Target, a Lactococcin 972 family bacteriocin: MGLSLVAVCIPTSANAEEVGGWSENEGNYLNPNVVLPRATVKHTGKRETKNISGTTNSRAHGWTTWQGVRHYTTAQMERYYTGKVVTTSGRKYGTSGTEAISPWFKPAYGEDTAAARTYYGR
Starting nanobody, numbered sequentially along the chain: QVQLVESGGGLVQAGGSLRLSCAASGITFSKYDMAWYRQDPGKQRALVARIGLRGITKYDDSVKGRFTISRDNAKNTVHLQMNSLKPEDTAVYYCNAHRYRSDDEYWGQGTQVTVSS

Predicted structure:
């Protein structure tokens, strides 16, 4: 699949490719100064939990629908204090729908449980 | 100028309950994630519970189902309801305020919780 035919403004965020995302702390957001075409993009993110061997594990799960636009979704768990990535799906590219699931994160006793975040962009 | 003042600690028998409170001043409370940490002698402070800006709670597995964290943004307070207390819960408990993805963090001076058998 080639490059998108849409001649849109490139996002002017701190990450030029990133358009927006979701975080458990902020909900859905667009990066500052992002200008989107009239094409509809929909992004959903969430934190998921599962008990694995007696410990609550967490992951981030994201979905983006952006028909006709080559885009990505990223899901990751990040340290609350530093934003350091602990687990990541990496960028999952597609031209209609993309889905990203981070690996499970298992905190040690007393360790920060990290924040779930998802991202999308071009 | 920032103050986090804990209260509600004390001595309690196993199986009992305590409610810790933390009153914050000198910050815009609604912009901070709030947490309770515990510290055992000679050890690093360990996360017990955290409550985010949107009310999402997270707990250490050892207290899940027994402790409940809550916040009241109108009163600038965060609470830890501690039920079914065990001797292992004995520690100094600290209130923490942290602005997500920043170095902006404050600690209280701590309140002792002692659970006798």
């Amino acid at each position: 699949m080639g490059l998108s035919l849409v001649a849109v403004c490139i996002p002017t965020s701190a990450n030029a490719e990133e358009v927006g995302g979701w975080s458990e702390n902020e909900g859905n957001y667009l990066n500052p100064n992002v200008v989107l075409p009239r094409a509809t993009v929909k992004h959903t993110g969430k934190r998921e939990t599962k008990n694995i061997s007696g410990t609550t594990n967490s992951r981030a799960h994201g979905w983006t629908t952006w028909q006709g636009v080559r885009h990505y979704t990223t899901a990751q768990m990040e340290r609350y204090y530093t934003g350091k990535v602990v687990t990541t799906s990496g960028r999952k590219y597609g031209t209609s729908g993309t889905e990203a699931i981070s690996p499970w994160f298992k905190p040690a006793y007393g360790e920060d449980t990290a924040a779930a975040r998802t991202y999308y962009g071009r | 100028q920032v103050q986090l003042v804990e209260s509600g600690g004390g001595l309690v028998q196993a199986g009992g309950s305590l409610r810790l409170s933390c009153a914050a001043s000198g910050i815009t409370f609604s912009k901070y994630d709030m947490a309770w940490y515990r510290q055992d002698p000679g050890k690093q402070r360990a996360l017990v519970a955290r409550i985010g800006l949107r009310g999402i709670t997270k707990y250490d597995d050892s207290v899940k189902g027994r402790f409940t964290i809550s916040r009241d943004n109108a009163k600038n307070t965060v609470h830890l309801q501690m039920n079914s207390l065990k001797p292992e819960d004995t520690a100094v408990y600290y209130c923490n305020a942290h602005r997500y993805r920043s170095d902006d963090e404050y600690w209280g001076q701590g309140t002792q919780v002692t659970v006798s058998s």

Every structure and every binding outcome described here is computed, not measured.

## Arg54Lys with Lys58Glu

The first variant makes two edits in CDR2 of the nanobody. In the template, here the starting design, Arg54 lies against the target's Asn25 and Glu26. Lys58 forms a salt bridge with the target's Glu24, hydrogen-bonds to the backbone of Ala114 and packs against Arg47 and Thr113, although its charge sits close to that of Arg47.

My guess is that this pair weakens predicted binding severely, so the template stays as it is. The model gives no reliable pose, and so no new contacts to read. A likely reason is charge: Glu58 would put a negative group where a positive one had faced Glu24. Arg54Lys keeps its charge, but its share of the loss can't be separated.

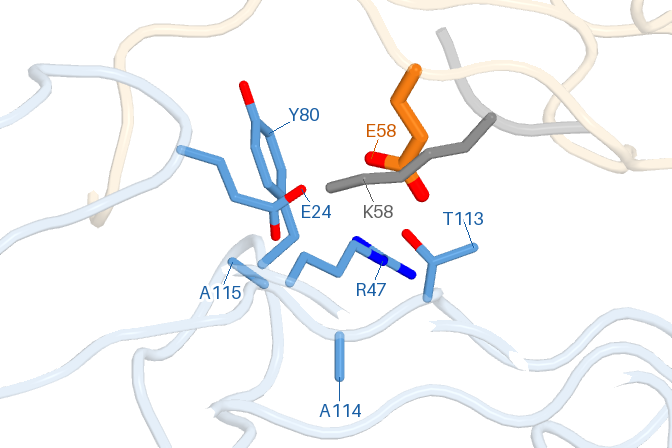
Lys58Glu in close-up, with the old side chain in gray, the new one in orange and the target's Glu24, Arg47, Tyr80, Thr113, Ala114 and Ala115 in blue. The close-ups each come from a single predicted structure, whose polar contacts are dashed; the text goes by what most predictions agree on, which may be fewer bonds.

## Lys58Arg with Tyr59Phe

Position 58 changes again, this time to another positive residue, and its neighbor Tyr59 loses its hydroxyl. Lys58 has the contacts just described; Tyr59 has no steady contact with the target.

The pair was evaluated for its effect on binding to the target, and the computed call is favorable. Both edits carry forward into the template. Arg58 keeps the salt bridge to Glu24 and the packing on Arg47, still with like charges close together, but gives up Thr113 and the Ala114 backbone. Phe59 touches nothing steadily. Elsewhere, the binder's Asp33 loses its hydrogen bond to Asn25, and Glu105 loses its contacts with Tyr81. The contacts therefore don't explain the gain, and neither edit can claim it alone.

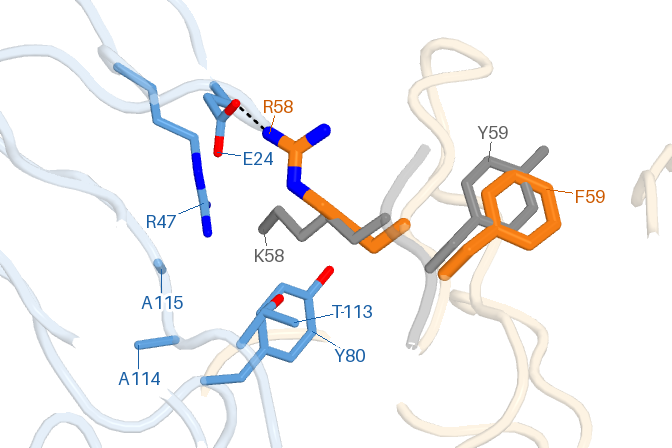
Lys58Arg and Tyr59Phe, shown with the target's Glu24, Arg47, Tyr80, Thr113, Ala114 and Ala115.

## Ile56Asp with Ser102Thr

Ile56, in CDR2, packs against the target's Glu24. Ser102, in CDR3, pairs with Tyr81 of the target through a hydrogen bond between the two backbones. This variant gives position 56 an acid and position 102 a slightly larger hydroxyl residue.

Put simply, the pair is predicted to make this binder stick to the target much less tightly, and the template is unchanged. No dependable pose emerges. The likelier culprit is Asp56, whose negative charge would sit beside the negative Glu24, but Ser102Thr was not tested alone.

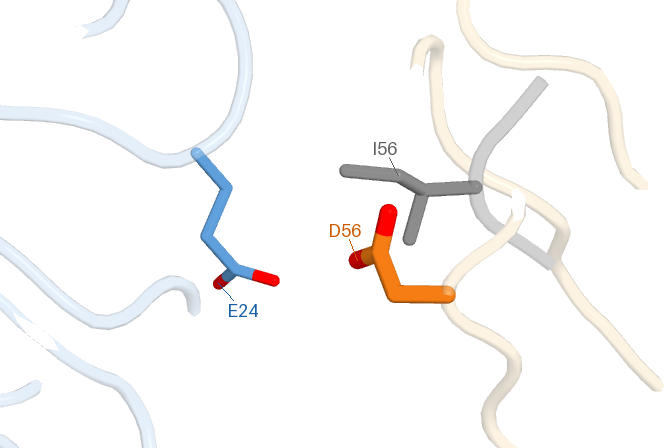
Ile56Asp beside the target's Glu24.

## Arg58His with Ser102Arg

In the template, Arg58 holds its salt bridge to the target's Glu24 and packs on Arg47, another positive residue. Ser102 still has its backbone pairing with Tyr81. The edits put a smaller, polar ring at 58 and a long, charged side chain at 102.

My guess is that this pair strengthens predicted binding, and both edits join the template. His58 hydrogen-bonds to Glu24 and Thr113 and packs on Thr113, while Arg102 makes no steady contact and the Tyr81 backbone pairing is gone. Elsewhere in the binder, Asp33 regains its hydrogen bond to Asn25, Arg50 gains one to Thr113, and Arg101 gains one to the backbone of Tyr80. One plausible reason is that His58 keeps a polar link to Glu24 without crowding Arg47 with a full positive charge. Arg102 may also contribute in a way the contacts don't show.

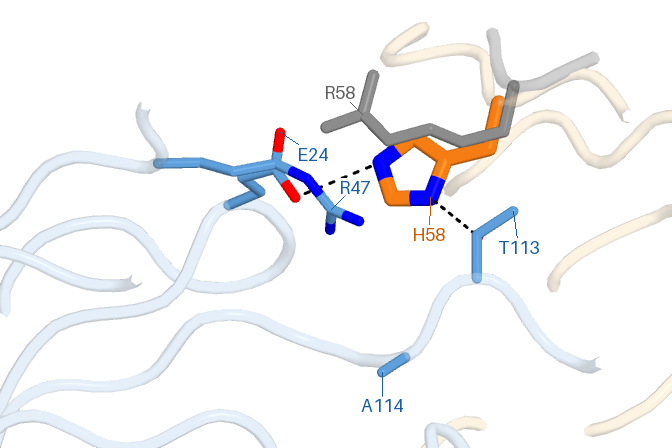
Arg58His, shown with the target's Glu24, Arg47, Thr113 and Ala114.

## Arg54Met with Tyr100Pro

Arg54 now hydrogen-bonds to the backbone of the target's Glu24 and packs on Asn25 and Glu26. Tyr100, in CDR3, packs on Asn25 and Tyr80 and hydrogen-bonds to Arg117. The variant swaps the first for an uncharged, flexible side chain and the second for proline.

The pair was evaluated for its effect on binding to the target, and the predicted call is strongly unfavorable. The template holds. With no trustworthy pose, the reason has to be inferred from what is removed: methionine cannot make arginine's polar contacts beside the acidic Glu26, and proline has neither the aromatic ring nor the hydroxyl of tyrosine. Which loss matters more is unknown.

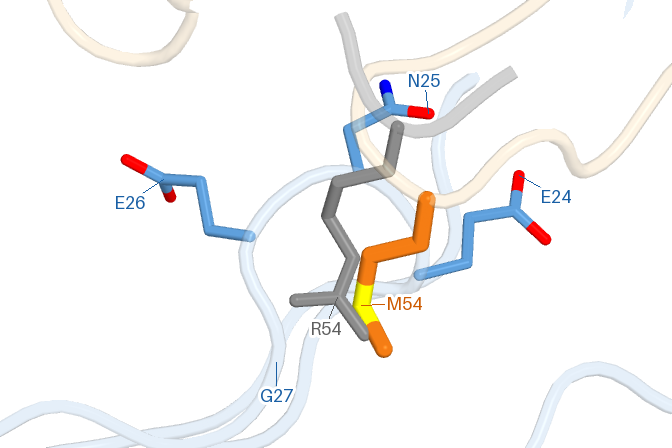
Arg54Met, shown with the target's Glu24, Asn25, Glu26 and Gly27.

## Arg50Ser with His58Ile

Arg50, in CDR2, forms a salt bridge with the target's Asp112, packs on Tyr80 and hydrogen-bonds to Thr113. His58 hydrogen-bonds to Glu24 and Thr113 and packs on the latter. The edits bring in a short hydroxyl residue and a greasy one.

Put simply, this pair is expected to make the binder stick to the target far less tightly, and it is not kept. The model cannot place the variant with confidence. Serine is too short and carries no charge to replace the arginine, and isoleucine cannot hydrogen-bond through its side chain, so either edit could plausibly do harm.

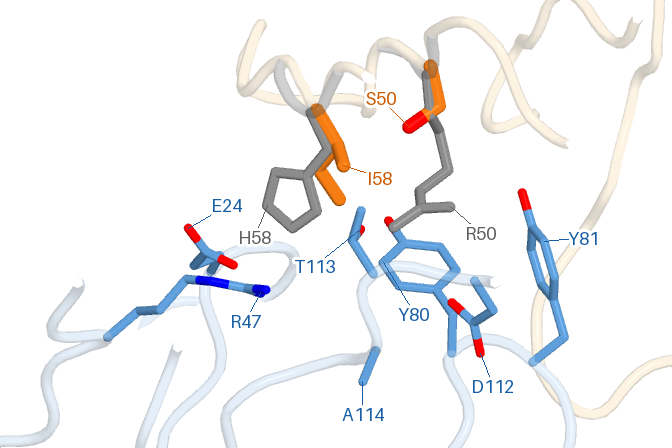
Arg50Ser and His58Ile, laid onto the template's pose with the target's Glu24, Arg47, Tyr80, Tyr81, Asp112, Thr113 and Ala114.

## His58Arg with Arg99Phe

This variant returns arginine to position 58, in place of the histidine that bonds to the target's Glu24 and Thr113. It also changes Arg99, a CDR3 residue with only a slight contact to Tyr81, to phenylalanine.

My guess is that the pair weakens predicted binding severely, leaving the template as it was. No firm pose is available. Arg58 was acceptable in an earlier template, so its return alone is not an obvious cause. Arg99Phe trades charge for a large hydrophobic ring, but the contacts don't show which edit is responsible.

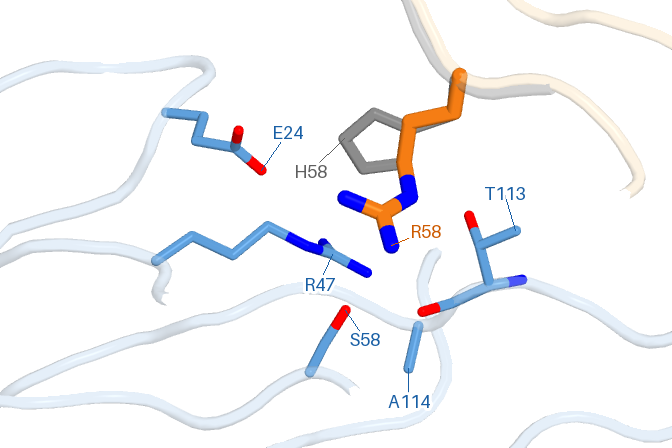
His58Arg, laid onto the template's pose with the target's Glu24, Arg47, Ser58, Thr113 and Ala114.

## Arg50Asn with His98Met

Arg50 is edited again, here to a shorter, neutral amide; its template contacts are Asp112, Tyr80 and Thr113 on the target. His98, in CDR3, packs on the target's Tyr81 and becomes methionine.

The pair was evaluated for its effect on binding to the target, and the modelled call is strongly unfavorable. Nothing carries forward. The pose is too uncertain to interpret directly. Asparagine is polar but uncharged, so it could not restore the salt bridge to Asp112. His98Met also removes an aromatic ring next to Tyr81, and its effect remains tangled with the other.

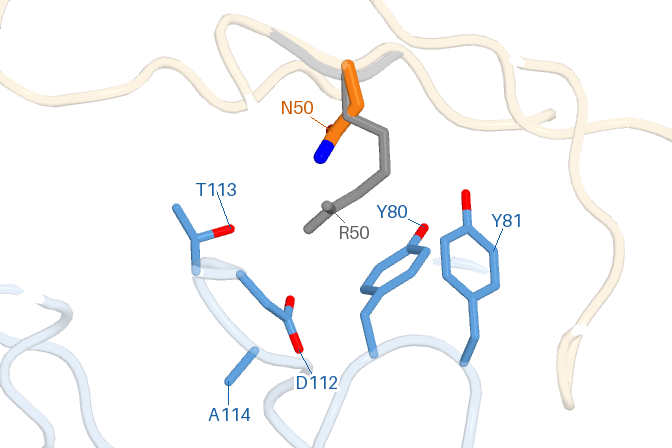
Arg50Asn, laid onto the template's pose with the target's Tyr80, Tyr81, Asp112, Thr113 and Ala114.

## Gly52Lys with Arg101Gln

Gly52, in CDR2, comes only lightly near the target's Asn25. Arg101, in CDR3, does much more: it forms a salt bridge with Glu78, hydrogen-bonds to the backbone of Tyr80 and packs on Tyr81 and Gly83, all with the positive Arg117 nearby. The edits add a long charged chain at 52 and take the charge away at 101.

Put simply, the pair is predicted to make this binder stick to the target much less tightly, so the template stands. It yields no clear pose. Glutamine can still hydrogen-bond but cannot form the salt bridge to Glu78. Lysine in place of glycine adds considerable bulk, which may also contribute.

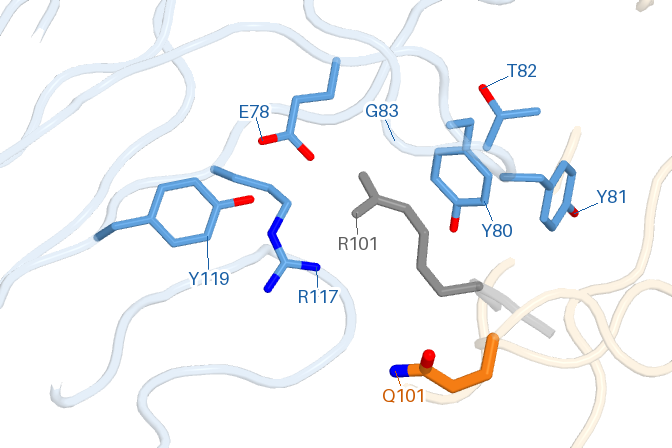
Arg101Gln, laid onto the template's pose with the target's Glu78, Tyr80, Tyr81, Thr82, Gly83, Arg117 and Tyr119.

## Arg50Leu with Arg101Leu

Both arginines that form salt bridges in the template, Arg50 with the target's Asp112 and Arg101 with its Glu78, become leucine.

My guess is that this double edit weakens predicted binding severely; the template is not replaced. The model finds no convincing arrangement. Leucine offers hydrophobic bulk but neither charge nor side-chain hydrogen bonds, leaving two target acids without their partners. The result cannot say how the loss divides between the two positions.

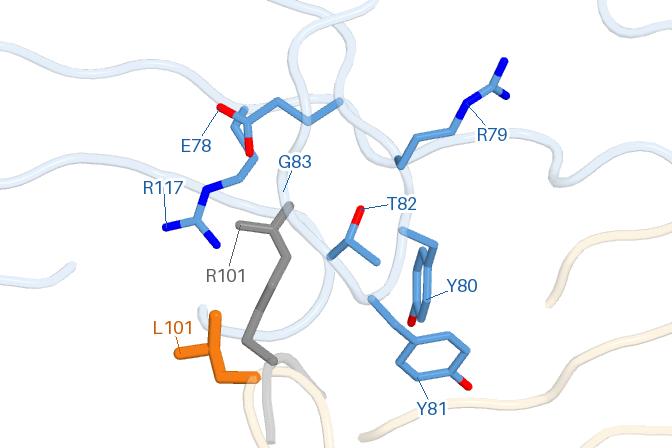
Arg101Leu, laid onto the template's pose with the target's Glu78, Arg79, Tyr80, Tyr81, Thr82, Gly83 and Arg117.

## Arg50Lys with Ile56Thr

Here position 50 keeps its positive charge, as lysine replaces the arginine that contacts the target's Asp112, Tyr80 and Thr113. Ile56, which packs on Glu24, becomes the smaller, more polar threonine.

The pair was evaluated for its effect on binding to the target, and the computed call is strongly unfavorable. The template remains in place. Again there is no secure pose. Charge alone may not be enough at 50, since arginine's larger polar head can engage more partners than lysine's. Threonine's reduced hydrophobic surface is an equally open explanation.

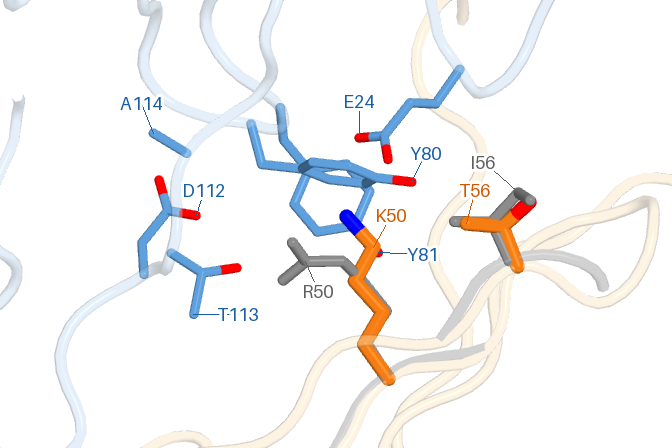
Arg50Lys and Ile56Thr, laid onto the template's pose with the target's Glu24, Tyr80, Tyr81, Asp112, Thr113 and Ala114.

## Arg54Phe with His58Glu

Arg54, bonded to the backbone of the target's Glu24 and packed on Asn25 and Glu26, becomes a flat aromatic. His58, bonded to Glu24 and Thr113, becomes an acid.

Put simply, the pair is expected to make the binder stick to the target far less tightly, and neither edit is retained. No pose can be relied on. Glu58 would again set negative charge against Glu24, the most direct explanation, while phenylalanine would lack arginine's charge and polar contacts.

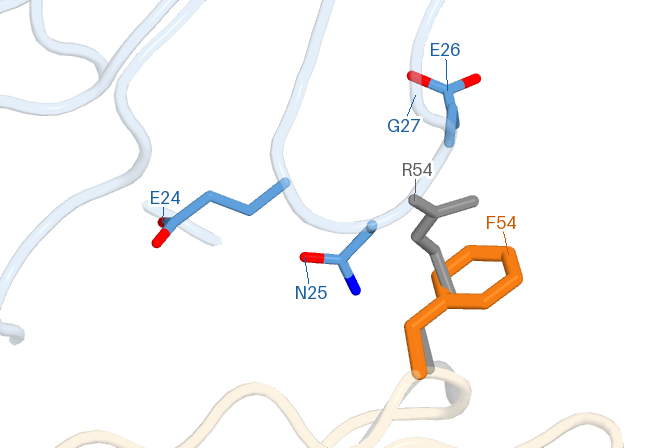
Arg54Phe, laid onto the template's pose with the target's Glu24, Asn25, Glu26 and Gly27.

## Gly52Ala with Arg101Lys

These are two conservative edits. Gly52, lightly near the target's Asn25, gains a single methyl group. Arg101, which bridges to Glu78, bonds to the Tyr80 backbone and packs on Tyr81 and Gly83, becomes lysine and keeps its positive charge.

My guess is that the pair weakens predicted binding severely, and the template persists. The modelled complex is not well defined. As at position 50, lysine may preserve the charge without matching arginine's reach across several partners. Gly52Ala can't be cleared, because it was never tried alone.

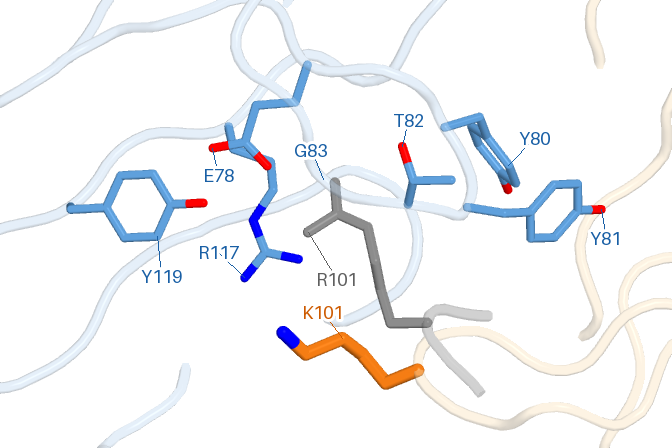
Arg101Lys, laid onto the template's pose with the target's Glu78, Tyr80, Tyr81, Thr82, Gly83, Arg117 and Tyr119.

## Asp33Asn with His58Glu

Asp33, in CDR1, hydrogen-bonds to the target's Asn25 and Tyr80 and packs on Tyr80 and Tyr81. It becomes its neutral amide counterpart. His58, with its bonds to Glu24 and Thr113, becomes glutamate.

The pair was evaluated for its effect on binding to the target, and the predicted call is strongly unfavorable. The template is kept. The pose is unresolved, but repulsion between Glu58 and Glu24 fits this result as it does the earlier glutamate variants. Asp33Asn is similar in size, and its own effect is unknown.

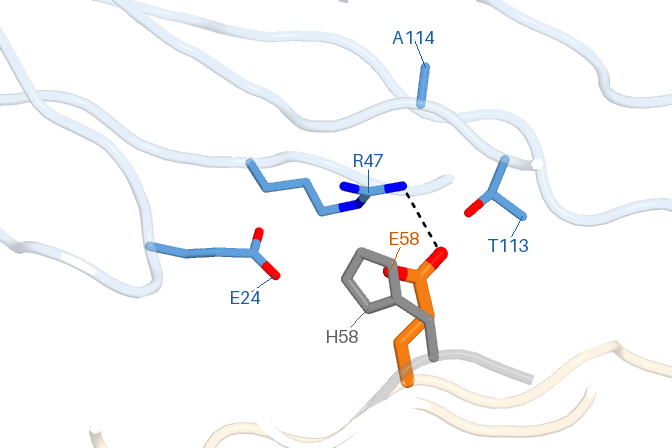
His58Glu, shown with the target's Glu24, Arg47, Thr113 and Ala114.

## Tyr100Ala with Arg101Asp

Two adjacent CDR3 residues change. Tyr100 packs on the target's Asn25 and Tyr80 and bonds to Arg117; it is cut back to alanine. Arg101, the salt-bridge partner of Glu78, has its charge reversed.

Put simply, the pair is predicted to make this binder stick to the target much less tightly, so the template goes on unaltered. There is no credible pose. Asp101 would face Glu78 with like charge, and alanine would leave little of tyrosine's contact surface. Both are plausible causes.

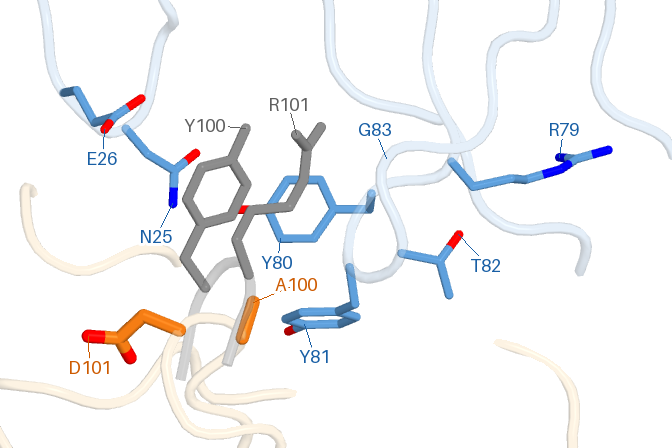
Tyr100Ala and Arg101Asp, laid onto the template's pose with the target's Asn25, Glu26, Arg79, Tyr80, Tyr81, Thr82 and Gly83.

## Arg50Gln with Arg101Asn

The two salt-bridging arginines are edited together once more, now to neutral amides. Arg50 contacts the target's Asp112, Tyr80 and Thr113; Arg101 contacts Glu78, Tyr80, Tyr81 and Gly83.

My guess is that the pair weakens predicted binding severely, and the template does not change. The model commits to no pose. Amides retain polarity but not charge, which suggests that hydrogen-bonding ability alone does not make up for the two lost salt bridges.

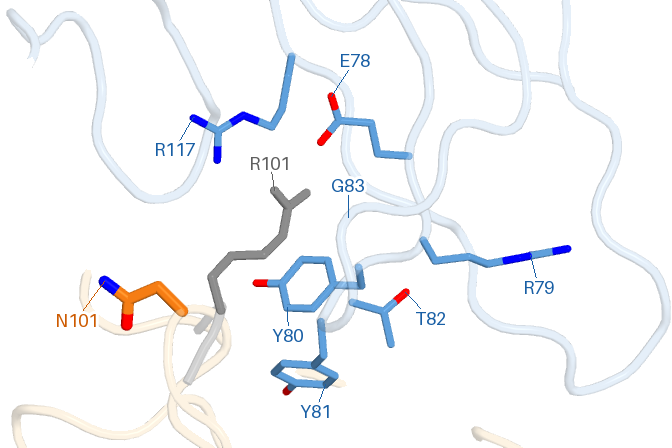
Arg101Asn, laid onto the template's pose with the target's Glu78, Arg79, Tyr80, Tyr81, Thr82, Gly83 and Arg117.

## Asp33Tyr with His58Thr

Asp33, which bonds to the target's Asn25 and Tyr80 and packs on both Tyr80 and Tyr81, becomes a much larger aromatic. His58 becomes threonine, which is smaller but still polar.

The pair was evaluated for its effect on binding to the target, and the modelled call is strongly unfavorable. The template stands. No pose is clear enough to read. Tyrosine may simply be too bulky where aspartate fits, while threonine is shorter than histidine and may not reach Glu24. The two effects remain joined.

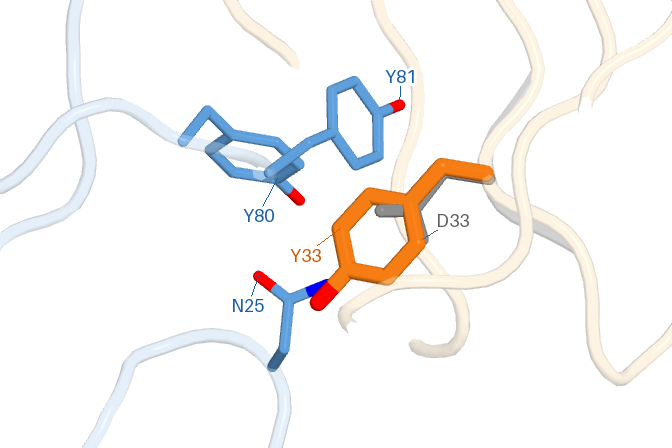
Asp33Tyr, laid onto the template's pose with the target's Asn25, Tyr80 and Tyr81.

## The best design

The best design overall is the template set by Arg58His with Ser102Arg. It differs from the start by Lys58His, Tyr59Phe and Ser102Arg, and its predicted binding is far better than the start's.

Final nanobody: QVQLVESGGGLVQAGGSLRLSCAASGITFSKYDMAWYRQDPGKQRALVARIGLRGITHFDDSVKGRFTISRDNAKNTVHLQMNSLKPEDTAVYYCNAHRYRRDDEYWGQGTQVTVSS

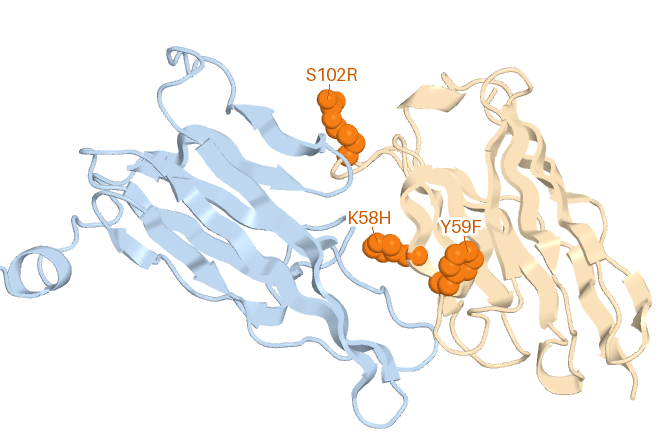
The whole final complex, with the target in pale blue, the binder in pale orange and the side chains that differ from the start as orange spheres.

## What this target wants from a binder

The predictions favor a binder that answers the target's acids with well-placed positive or polar groups. Arg50 facing Asp112 and Arg101 facing Glu78 look most important: every replacement tried, lysine included, accompanies a large predicted loss, though always alongside another edit. Arg54, beside Glu24, Asn25 and Glu26, also looks best left as arginine.

Position 58 favors a polar side chain that can reach Glu24 and Thr113. Histidine is in the best design, and arginine served in an earlier one. Glutamate fares badly with three different partners, so acids are best avoided there. They also look risky at 56, where Ile56 packs on Glu24.

Around Tyr80 and Tyr81, the predictions favor keeping Asp33, His98 and Tyr100, although no edit at these positions was isolated. Gly52 is also safer unchanged, with the same doubt. The framework contacts of Asp60 with Tyr109 and Gly110, and of Asp61 and Lys64 with Thr56, were never varied; keeping them is prudent rather than proven. Phe59 and Arg102 come with the gains but make no steady contact, so their value remains open. Testing single edits would do most to settle these questions.